Client: The target is the putative beta-lactamase-inhibitor-like PepSY-like domain-containing protein: MKNVLLLFVFLCSGYLMAQEGIAMKEVVTPPEVVRFAFEKQYPNKTAVWAMEYVGDDNDEMRYEAKFNLTTKTKALSVYDNLGNLKATETQIPLSQLPPKAQAYLKQNYPAKAIREIAIVVDDKNKTTYEVGIEKKTKFYDVVFDKNGGFDVIIQKD

The starting nanobody is: QVQLVESGGGLVQPGGSLRLSCAASGFTFHLQHMNWVRQPPGKGLEWVSGILPGDVLKTYADSVEGRFTIIRDNDKKMVYLQMTSLKTEDTAVYYCAREWEPGFDGDPEGQGVEGQGTQVTVSS

In silico complex, binder last:
Amino acid sequence: MKNVLLLFVFLCSGYLMAQEGIAMKEVVTPPEVVRFAFEKQYPNKTAVWAMEYVGDDNDEMRYEAKFNLTTKTKALSVYDNLGNLKATETQIPLSQLPPKAQAYLKQNYPAKAIREIAIVVDDKNKTTYEVGIEKKTKFYDVVFDKNGGFDVIIQKD
Amino acid sequence: QVQLVESGGGLVQPGGSLRLSCAASGFTFHLQHMNWVRQPPGKGLEWVSGILPGDVLKTYADSVEGRFTIIRDNDKKMVYLQMTSLKTEDTAVYYCAREWEPGFDGDPEGQGVEGQGTQVTVSS
């Protein structure tokens, strides 16, 4: 039902945690099948791995590979426990959000509240945008569809 | 096994157009960042264009912006480079690549290119 939503919460939360160190997630060693899948996809990148359960019943394992796509751009790849790539998240600047999403953010949040911004594509080729918001020491993900239409807000803390 | 196969190069006059193709296999294409890089005669590799997963977000080197368009077809696992208003300085071997530093000349990761490339020659 809400698998895409739970995946985005997982992806954004993991990316945010990696930037703030180890305070919220443990670094793990992934299964070899997962590590091999990452190395096949990104043969010259080194990842920091985290693990989380997702799905409606929190019964699906996901491994997150956090890595630098470029010297200035971070990315996250999400695998199941069989090494199937489920999603890629790429950090982007605010100016690369669809205009509708930019307008929504300007109307609802001060610029200083906006943290990470990413484009997310899942294994079913669904595209969304996730925007990290910090408000009164709490963290939220604001999720937009591929056209910049508001979808949902998820509290992360 | 990963393969990237470039094609579509040729000889064209200044001001002309060409469309390059890159056929990809052996990795999850639609979730992979893709790039075009080129090697002018007697020079090192230089980055030309990149496209993120989702085929919406595209980047270009200043020298080609407005003239070149990167296109992704996830169903066919193809990346294209549509080139217009070609100049003699666009003469190069063109390669598609998965990992590249946008805006960087050379190969900062030391990985090299994966395909044989396709030659574009712009000459009167």
């Amino acid at each position: 039902m809400k698998n895409v939503l739970l995946l985005f919460v997982f992806l954004c939360s993991g990316y945010l945690m990696a930037q703030e160190g180890i305070a919220m997630k443990e670094v793990v060693t992934p299964p070899e099948v997962v590590r091999f899948a990452f190395e096949k996809q990104y043969p010259n990148k080194t990842a920091v791995w985290a693990m989380e359960y997702v799905g409606d019943d929190n019964d699906e394992m996901r491994y997150e590979a956090k890595f630098n796509l470029t010297t200035k751009t971070k990315a996250l790849s999400v695998y199941d426990n069989l090494g199937n790539l489920k999603a890629t998240e790429t950090q982007i600047p605010l100016s690369q959000l669809p205009p509708k999403a930019q307008a929504y953010l300007k109307q609802n949040y001060p610029a200083k509240a906006i943290r990470e911004i990413a484009i997310v594509v899942d294994d079913k080729n669904k595209t969304t945008y996730e925007v990290g918001i910090e408000k009164k020491t709490k963290f939220y993900d604001v999720v937009f569809d591929k056209n910049g239409g508001f979808d949902v807000i998820i509290q992360k803390d | 096994q990963v393969q990237l196969v470039e094609s579509g190069g040729g000889l064209v006059q200044p001001g002309g157009s060409l469309r390059l193709s890159c056929a990809a296999s052996g990795f999850t294409f639609h979730l992979q960042h893709m790039n075009w890089v080129r090697q002018p005669p007697g020079k090192g590799l230089e980055w030309v264009s990149g496209i993120l997963p989702g085929d919406v977000l595209k980047t270009y080197a200043d020298s080609v912006e407005g003239r070149f368009t990167i296109i992704r077809d996830n169903d066919k696992k193809m990346v294209y480079l549509q080139m217009t208003s070609l100049k003699t300085e666009d003469t190069a071997v063109y390669y598609c690549a998965r990992e590249w530093e946008p805006g960087f000349d050379g190969d900062p990761e030391g990985q090299g290119v994966e395909g044989q490339g396709t030659q574009v020659t712009v000459s009167s």

Consultant: All structures and outcomes discussed here are computed, not measured.

Client: Numbering sequentially along each chain, the first round is L31D. Binder Leu31 rests against target Leu85, Val121 and Asp122, and its backbone hydrogen-bonds to Thr88. What happens?

Consultant: It ranks far worse than the start, which remains the reference, our running best. No reliable pose emerges. A charge is probably costly to bury in this largely hydrophobic patch.

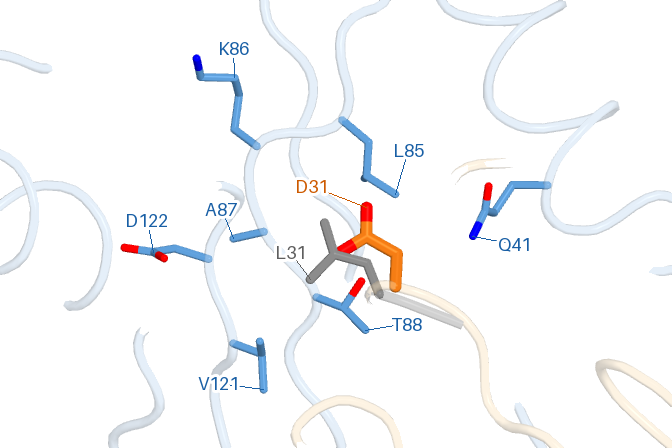
L31D is overlaid on the earlier pose, with the old side chain gray, the new orange, and target residues including Leu85 and Val121 blue. Only one of the repeated predictions is pictured each time, with dashes for its possible hydrogen bonds; the text goes by what most predictions agree on, which may be fewer bonds.

Client: What about Q32F? Binder Gln32 hydrogen-bonds to target Gln41 and lies against it and Tyr42.

Consultant: Predicted binding is far worse, with no convincing placement. Phenylalanine cannot supply that hydrogen bond and may be too bulky.

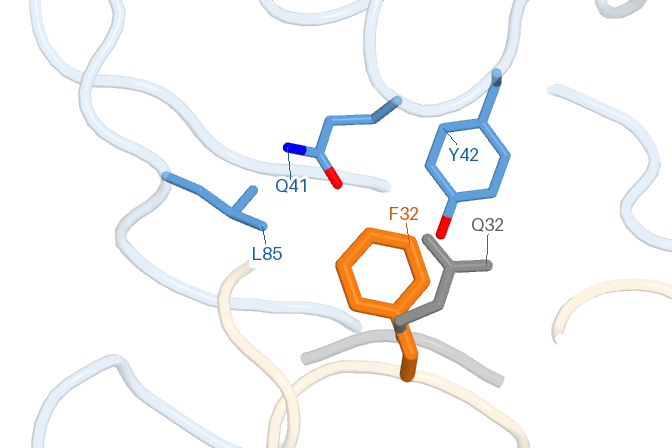
Q32F is shown with target Gln41, Tyr42 and Leu85.

Client: And Q32Y, replacing the same glutamine?

Consultant: This also ranks far worse, leaving the pose uncertain. Adding a hydroxyl apparently cannot make a ring fit.

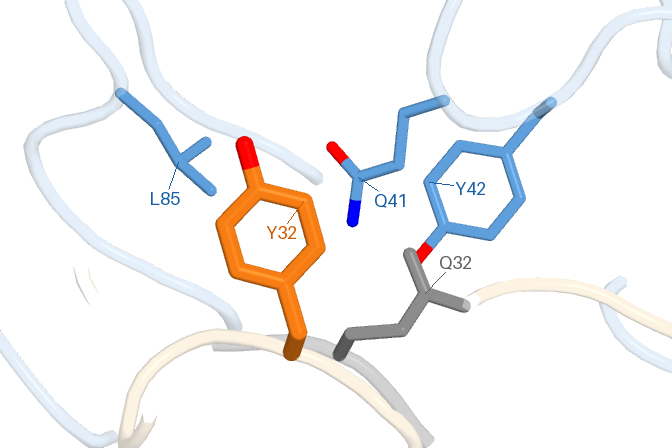
Q32Y appears beside target Gln41, Tyr42 and Leu85.

Client: How does Q32V fare there?

Consultant: Far worse in the ranking, again without a dependable pose. Valine is small, so its branching or lack of polarity may be responsible.

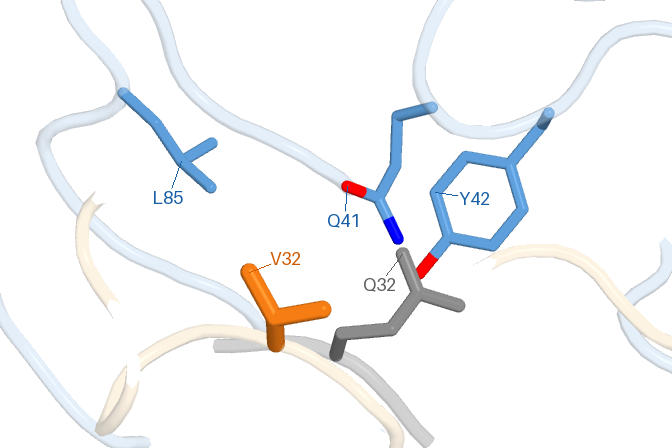
Q32V is drawn with target Gln41, Tyr42 and Leu85.

Client: Next is L57I. Binder Leu57 touches target Ile92, Gln96 and Ile119.

Consultant: It ranks better and becomes the reference. Isoleucine keeps those neighbors, while binder Val2 and His33 gain contact with target Lys40 and Tyr42, respectively. Its shape may seat the nanobody more snugly on this mostly nonpolar surface.

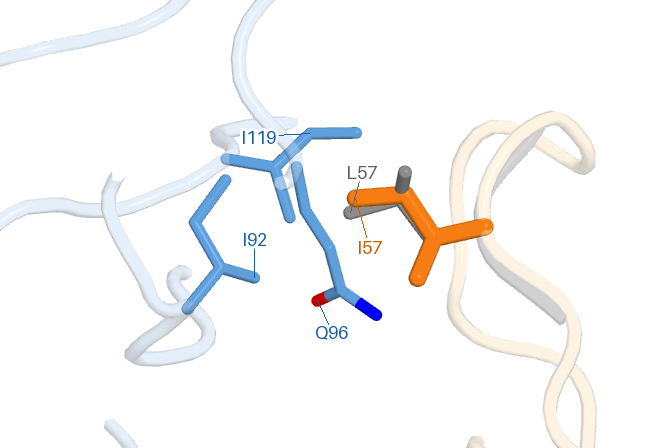
L57I is shown among target Ile92, Gln96 and Ile119.

Client: And H33V? Binder His33 now hydrogen-bonds to target Tyr42 and Thr90 and leans on Tyr42 and Leu69.

Consultant: This is predicted to bind better, so it carries forward. Valine retains only target Leu69. Binder Leu31 loses its hydrogen bond to target Thr88, and binder Pro53 and Gln32 stop packing against target Thr88 and Gln41, respectively. These losses don't explain the gain, though valine may be easier to bury than polar histidine.

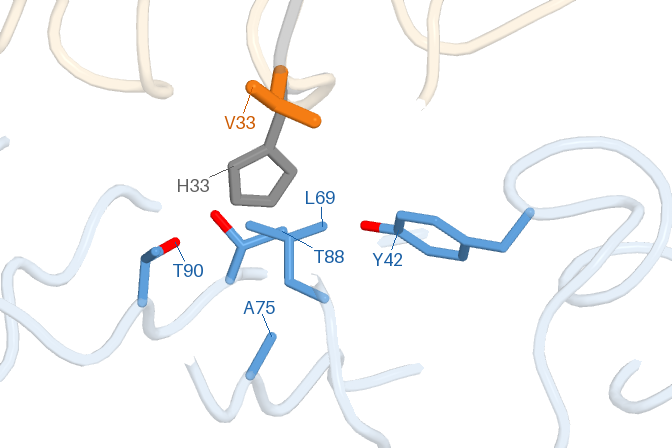
H33V appears with target Tyr42, Leu69 and Thr90.

Client: What does E101F do? Binder Glu101 touches target Thr70 and Thr71, hydrogen-bonding to the latter's backbone and side chain.

Consultant: It ranks better and joins the reference. Phenylalanine meets target Leu69, and binder Phe104 gains target Ile92, Pro93 and Gln96. Binder Val33, Glu99 and Pro102 release target Leu69, Lys45 and Thr70, respectively. The loop's new hydrophobic packing plausibly outweighs the lost hydrogen bonds.

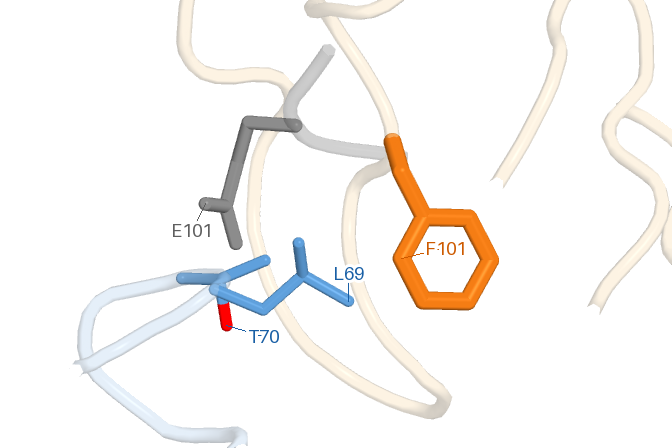
E101F is shown near target Leu69 and Thr70, with the old binder overlaid on the new pose.

Client: How about Q32S? Binder Gln32 currently just hydrogen-bonds to target Gln41.

Consultant: The ranking is essentially unchanged, and glutamine stays. Serine only grazes target Gln41, while binder Glu99 gains target Pro43. The hydrogen bond looks dispensable in this reference, suggesting that shape or hydrophobicity hurt the earlier replacements.

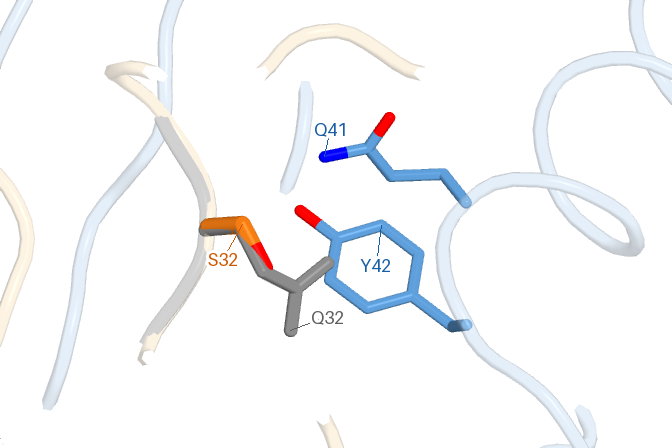
Q32S is drawn beside target Gln41 and Tyr42.

Client: And R98Y? Binder Arg98 hydrogen-bonds to the backbone of target Lys40 and Gln41 and touches Pro43.

Consultant: It is predicted to bind worse. Tyrosine keeps Pro43 but loses those bonds, and binder Gln111 leaves target Asn44 amid other shifts. Arginine's long reach and hydrogen-bond donors probably suit the backbone carbonyls at this helix end.

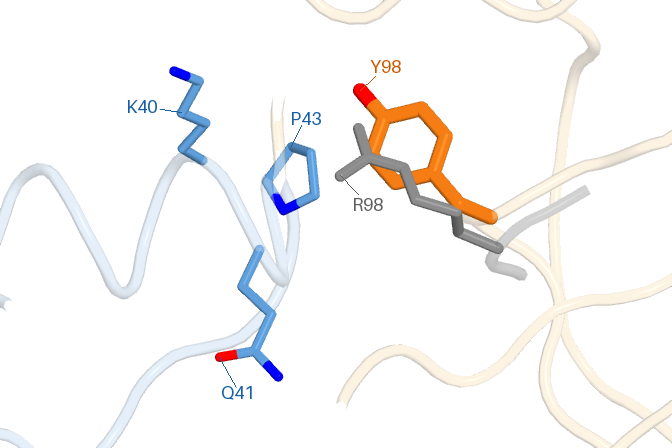
R98Y appears with target Lys40, Gln41 and Pro43.

Client: What about L52N, where binder Leu52 sits against target Thr90?

Consultant: That change ranks far worse, with no trustworthy pose. Leucine probably covers this part of the strand more favorably than a shorter, polar amide can.

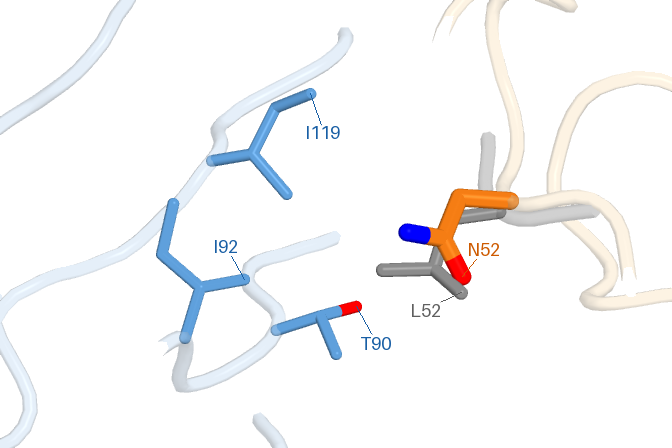
L52N is overlaid on the earlier pose near target Thr90, Ile92 and Ile119.

Client: Next is G26D. Binder Gly26 only brushes target Lys40.

Consultant: Predicted binding is far worse. Yet aspartate makes a salt bridge and a backbone hydrogen bond with Lys40. Among other shifts, binder Thr28 loses its backbone hydrogen bond to target Gln41. The contacts don't readily explain so large a drop; glycine may permit a loop shape that aspartate strains.

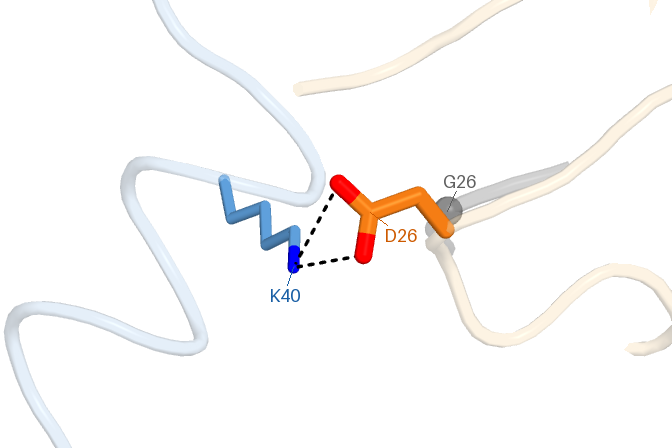
G26D is shown beside target Lys40.

Client: And G106Y? Binder Gly106 scarcely reaches target Lys72.

Consultant: It ranks worse. Tyrosine finds no lasting partner, and binder Gln111 loses target Asn44. The ring may disturb the loop while adding no useful packing.

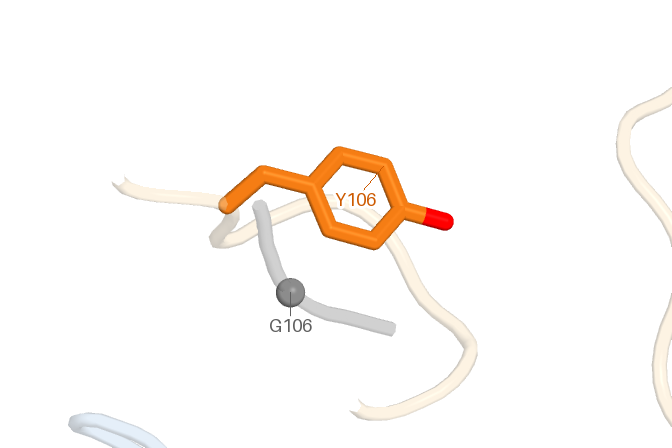
G106Y is shown with the old binder overlaid on the new pose and no target residue near enough to draw.

Client: What happens with L31T? Binder Leu31 now nestles among target Leu85, Thr88, Val121 and Asp122.

Consultant: The variant ranks far worse. Threonine keeps only Leu85 and Thr88, and binder Val2 and Arg98 lose packing too. A new salt bridge from binder Asp55 to target Lys146 does not compensate. Together with L31D, this suggests the patch needs a sizable hydrophobic side chain.

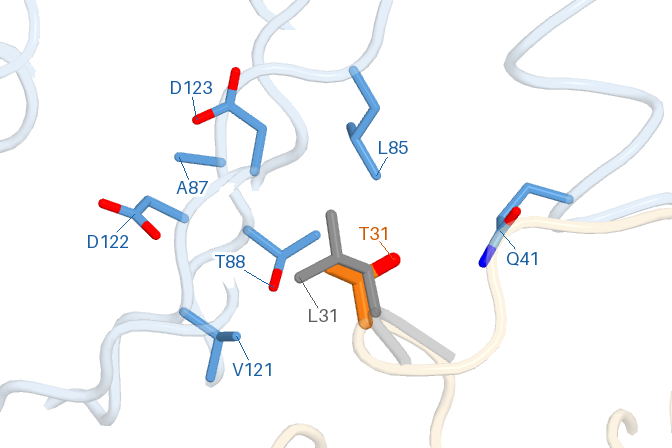
L31T appears among target Leu85, Thr88, Val121 and Asp122.

Client: How about E99F? Binder Glu99 hydrogen-bonds to target Asn44 in the reference.

Consultant: It is predicted to bind far worse. Phenylalanine trades that bond for contact with target Pro43, while binder Arg98 and Val2 stop packing against target Pro43 and Lys40, respectively. The ring may crowd the arginine besides removing a polar partner.

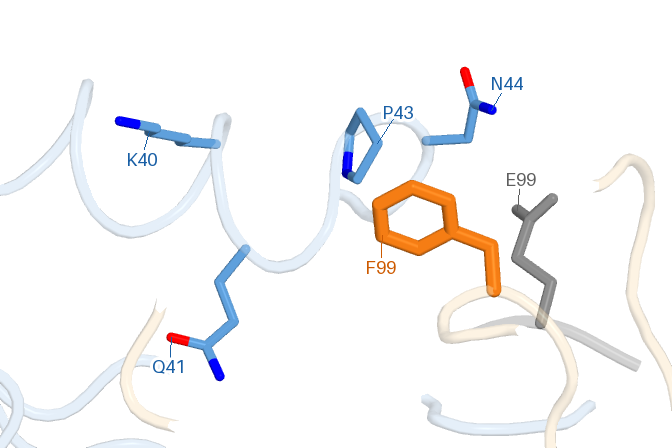
E99F is drawn with target Lys40, Pro43 and Asn44.

Client: And F104H? Binder Phe104 lies across target Ile92, Pro93 and Gln96.

Consultant: This round ranks worse. Histidine holds only Pro93, although binder Gly26 gains a backbone hydrogen bond to target Lys40. A smaller, more polar ring probably covers the patch less well.

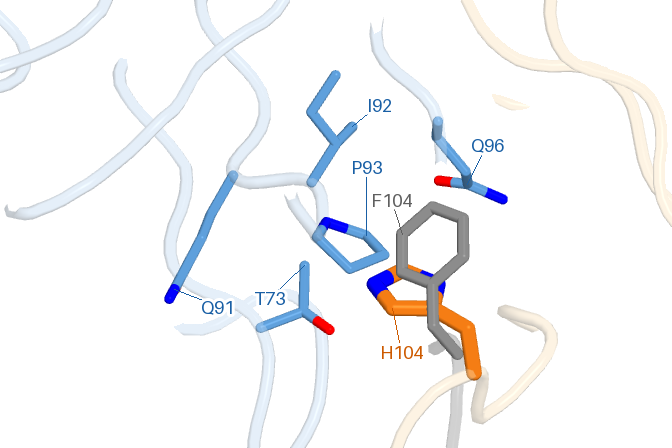
F104H is shown near target Ile92, Pro93 and Gln96.

Client: Which design ranks best overall?

Consultant: L57I+H33V+E101F, which ranks far better than the start and has a confidently predicted interface: QVQLVESGGGLVQPGGSLRLSCAASGFTFHLQVMNWVRQPPGKGLEWVSGILPGDVIKTYADSVEGRFTIIRDNDKKMVYLQMTSLKTEDTAVYYCAREWFPGFDGDPEGQGVEGQGTQVTVSS

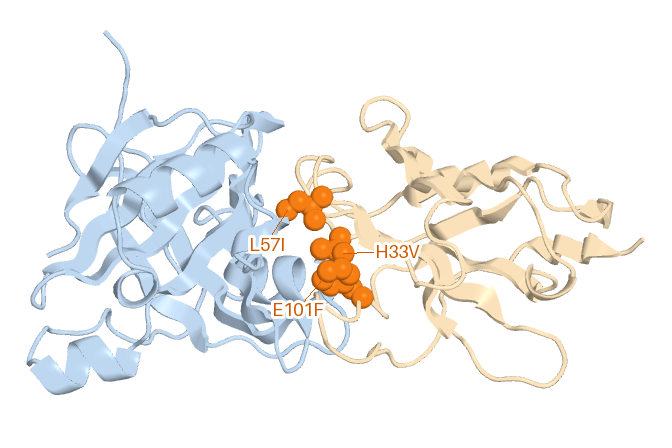
The whole complex shows the target in pale blue, the binder in pale orange, and the L57I+H33V+E101F side chains as orange spheres.

Client: What does this target want from a binder?

Consultant: The predictions favor hydrophobic coverage of its strands and adjoining loop. That means binder Leu31 against target Leu85 and Val121, binder Leu52 against target Thr90, and binder Ile57 against target Ile92 and Ile119. Aromatic binder Phe101 suits target Leu69, as binder Phe104 suits target Ile92 and Pro93. At binder position 33, compact valine is preferred to histidine.

They also favor a polar edge, with binder Arg98 reaching the backbone of target Lys40 and Gln41, binder Glu99 meeting target Asn44, and glutamine or serine at binder position 32.

On the binder, they argue against smaller polar residues at 31, 52 and 104, rings at 32, 98 and 99, valine at 32, and replacing Gly26 with aspartate or Gly106 with tyrosine. A new salt bridge alone is no assurance of better predicted binding.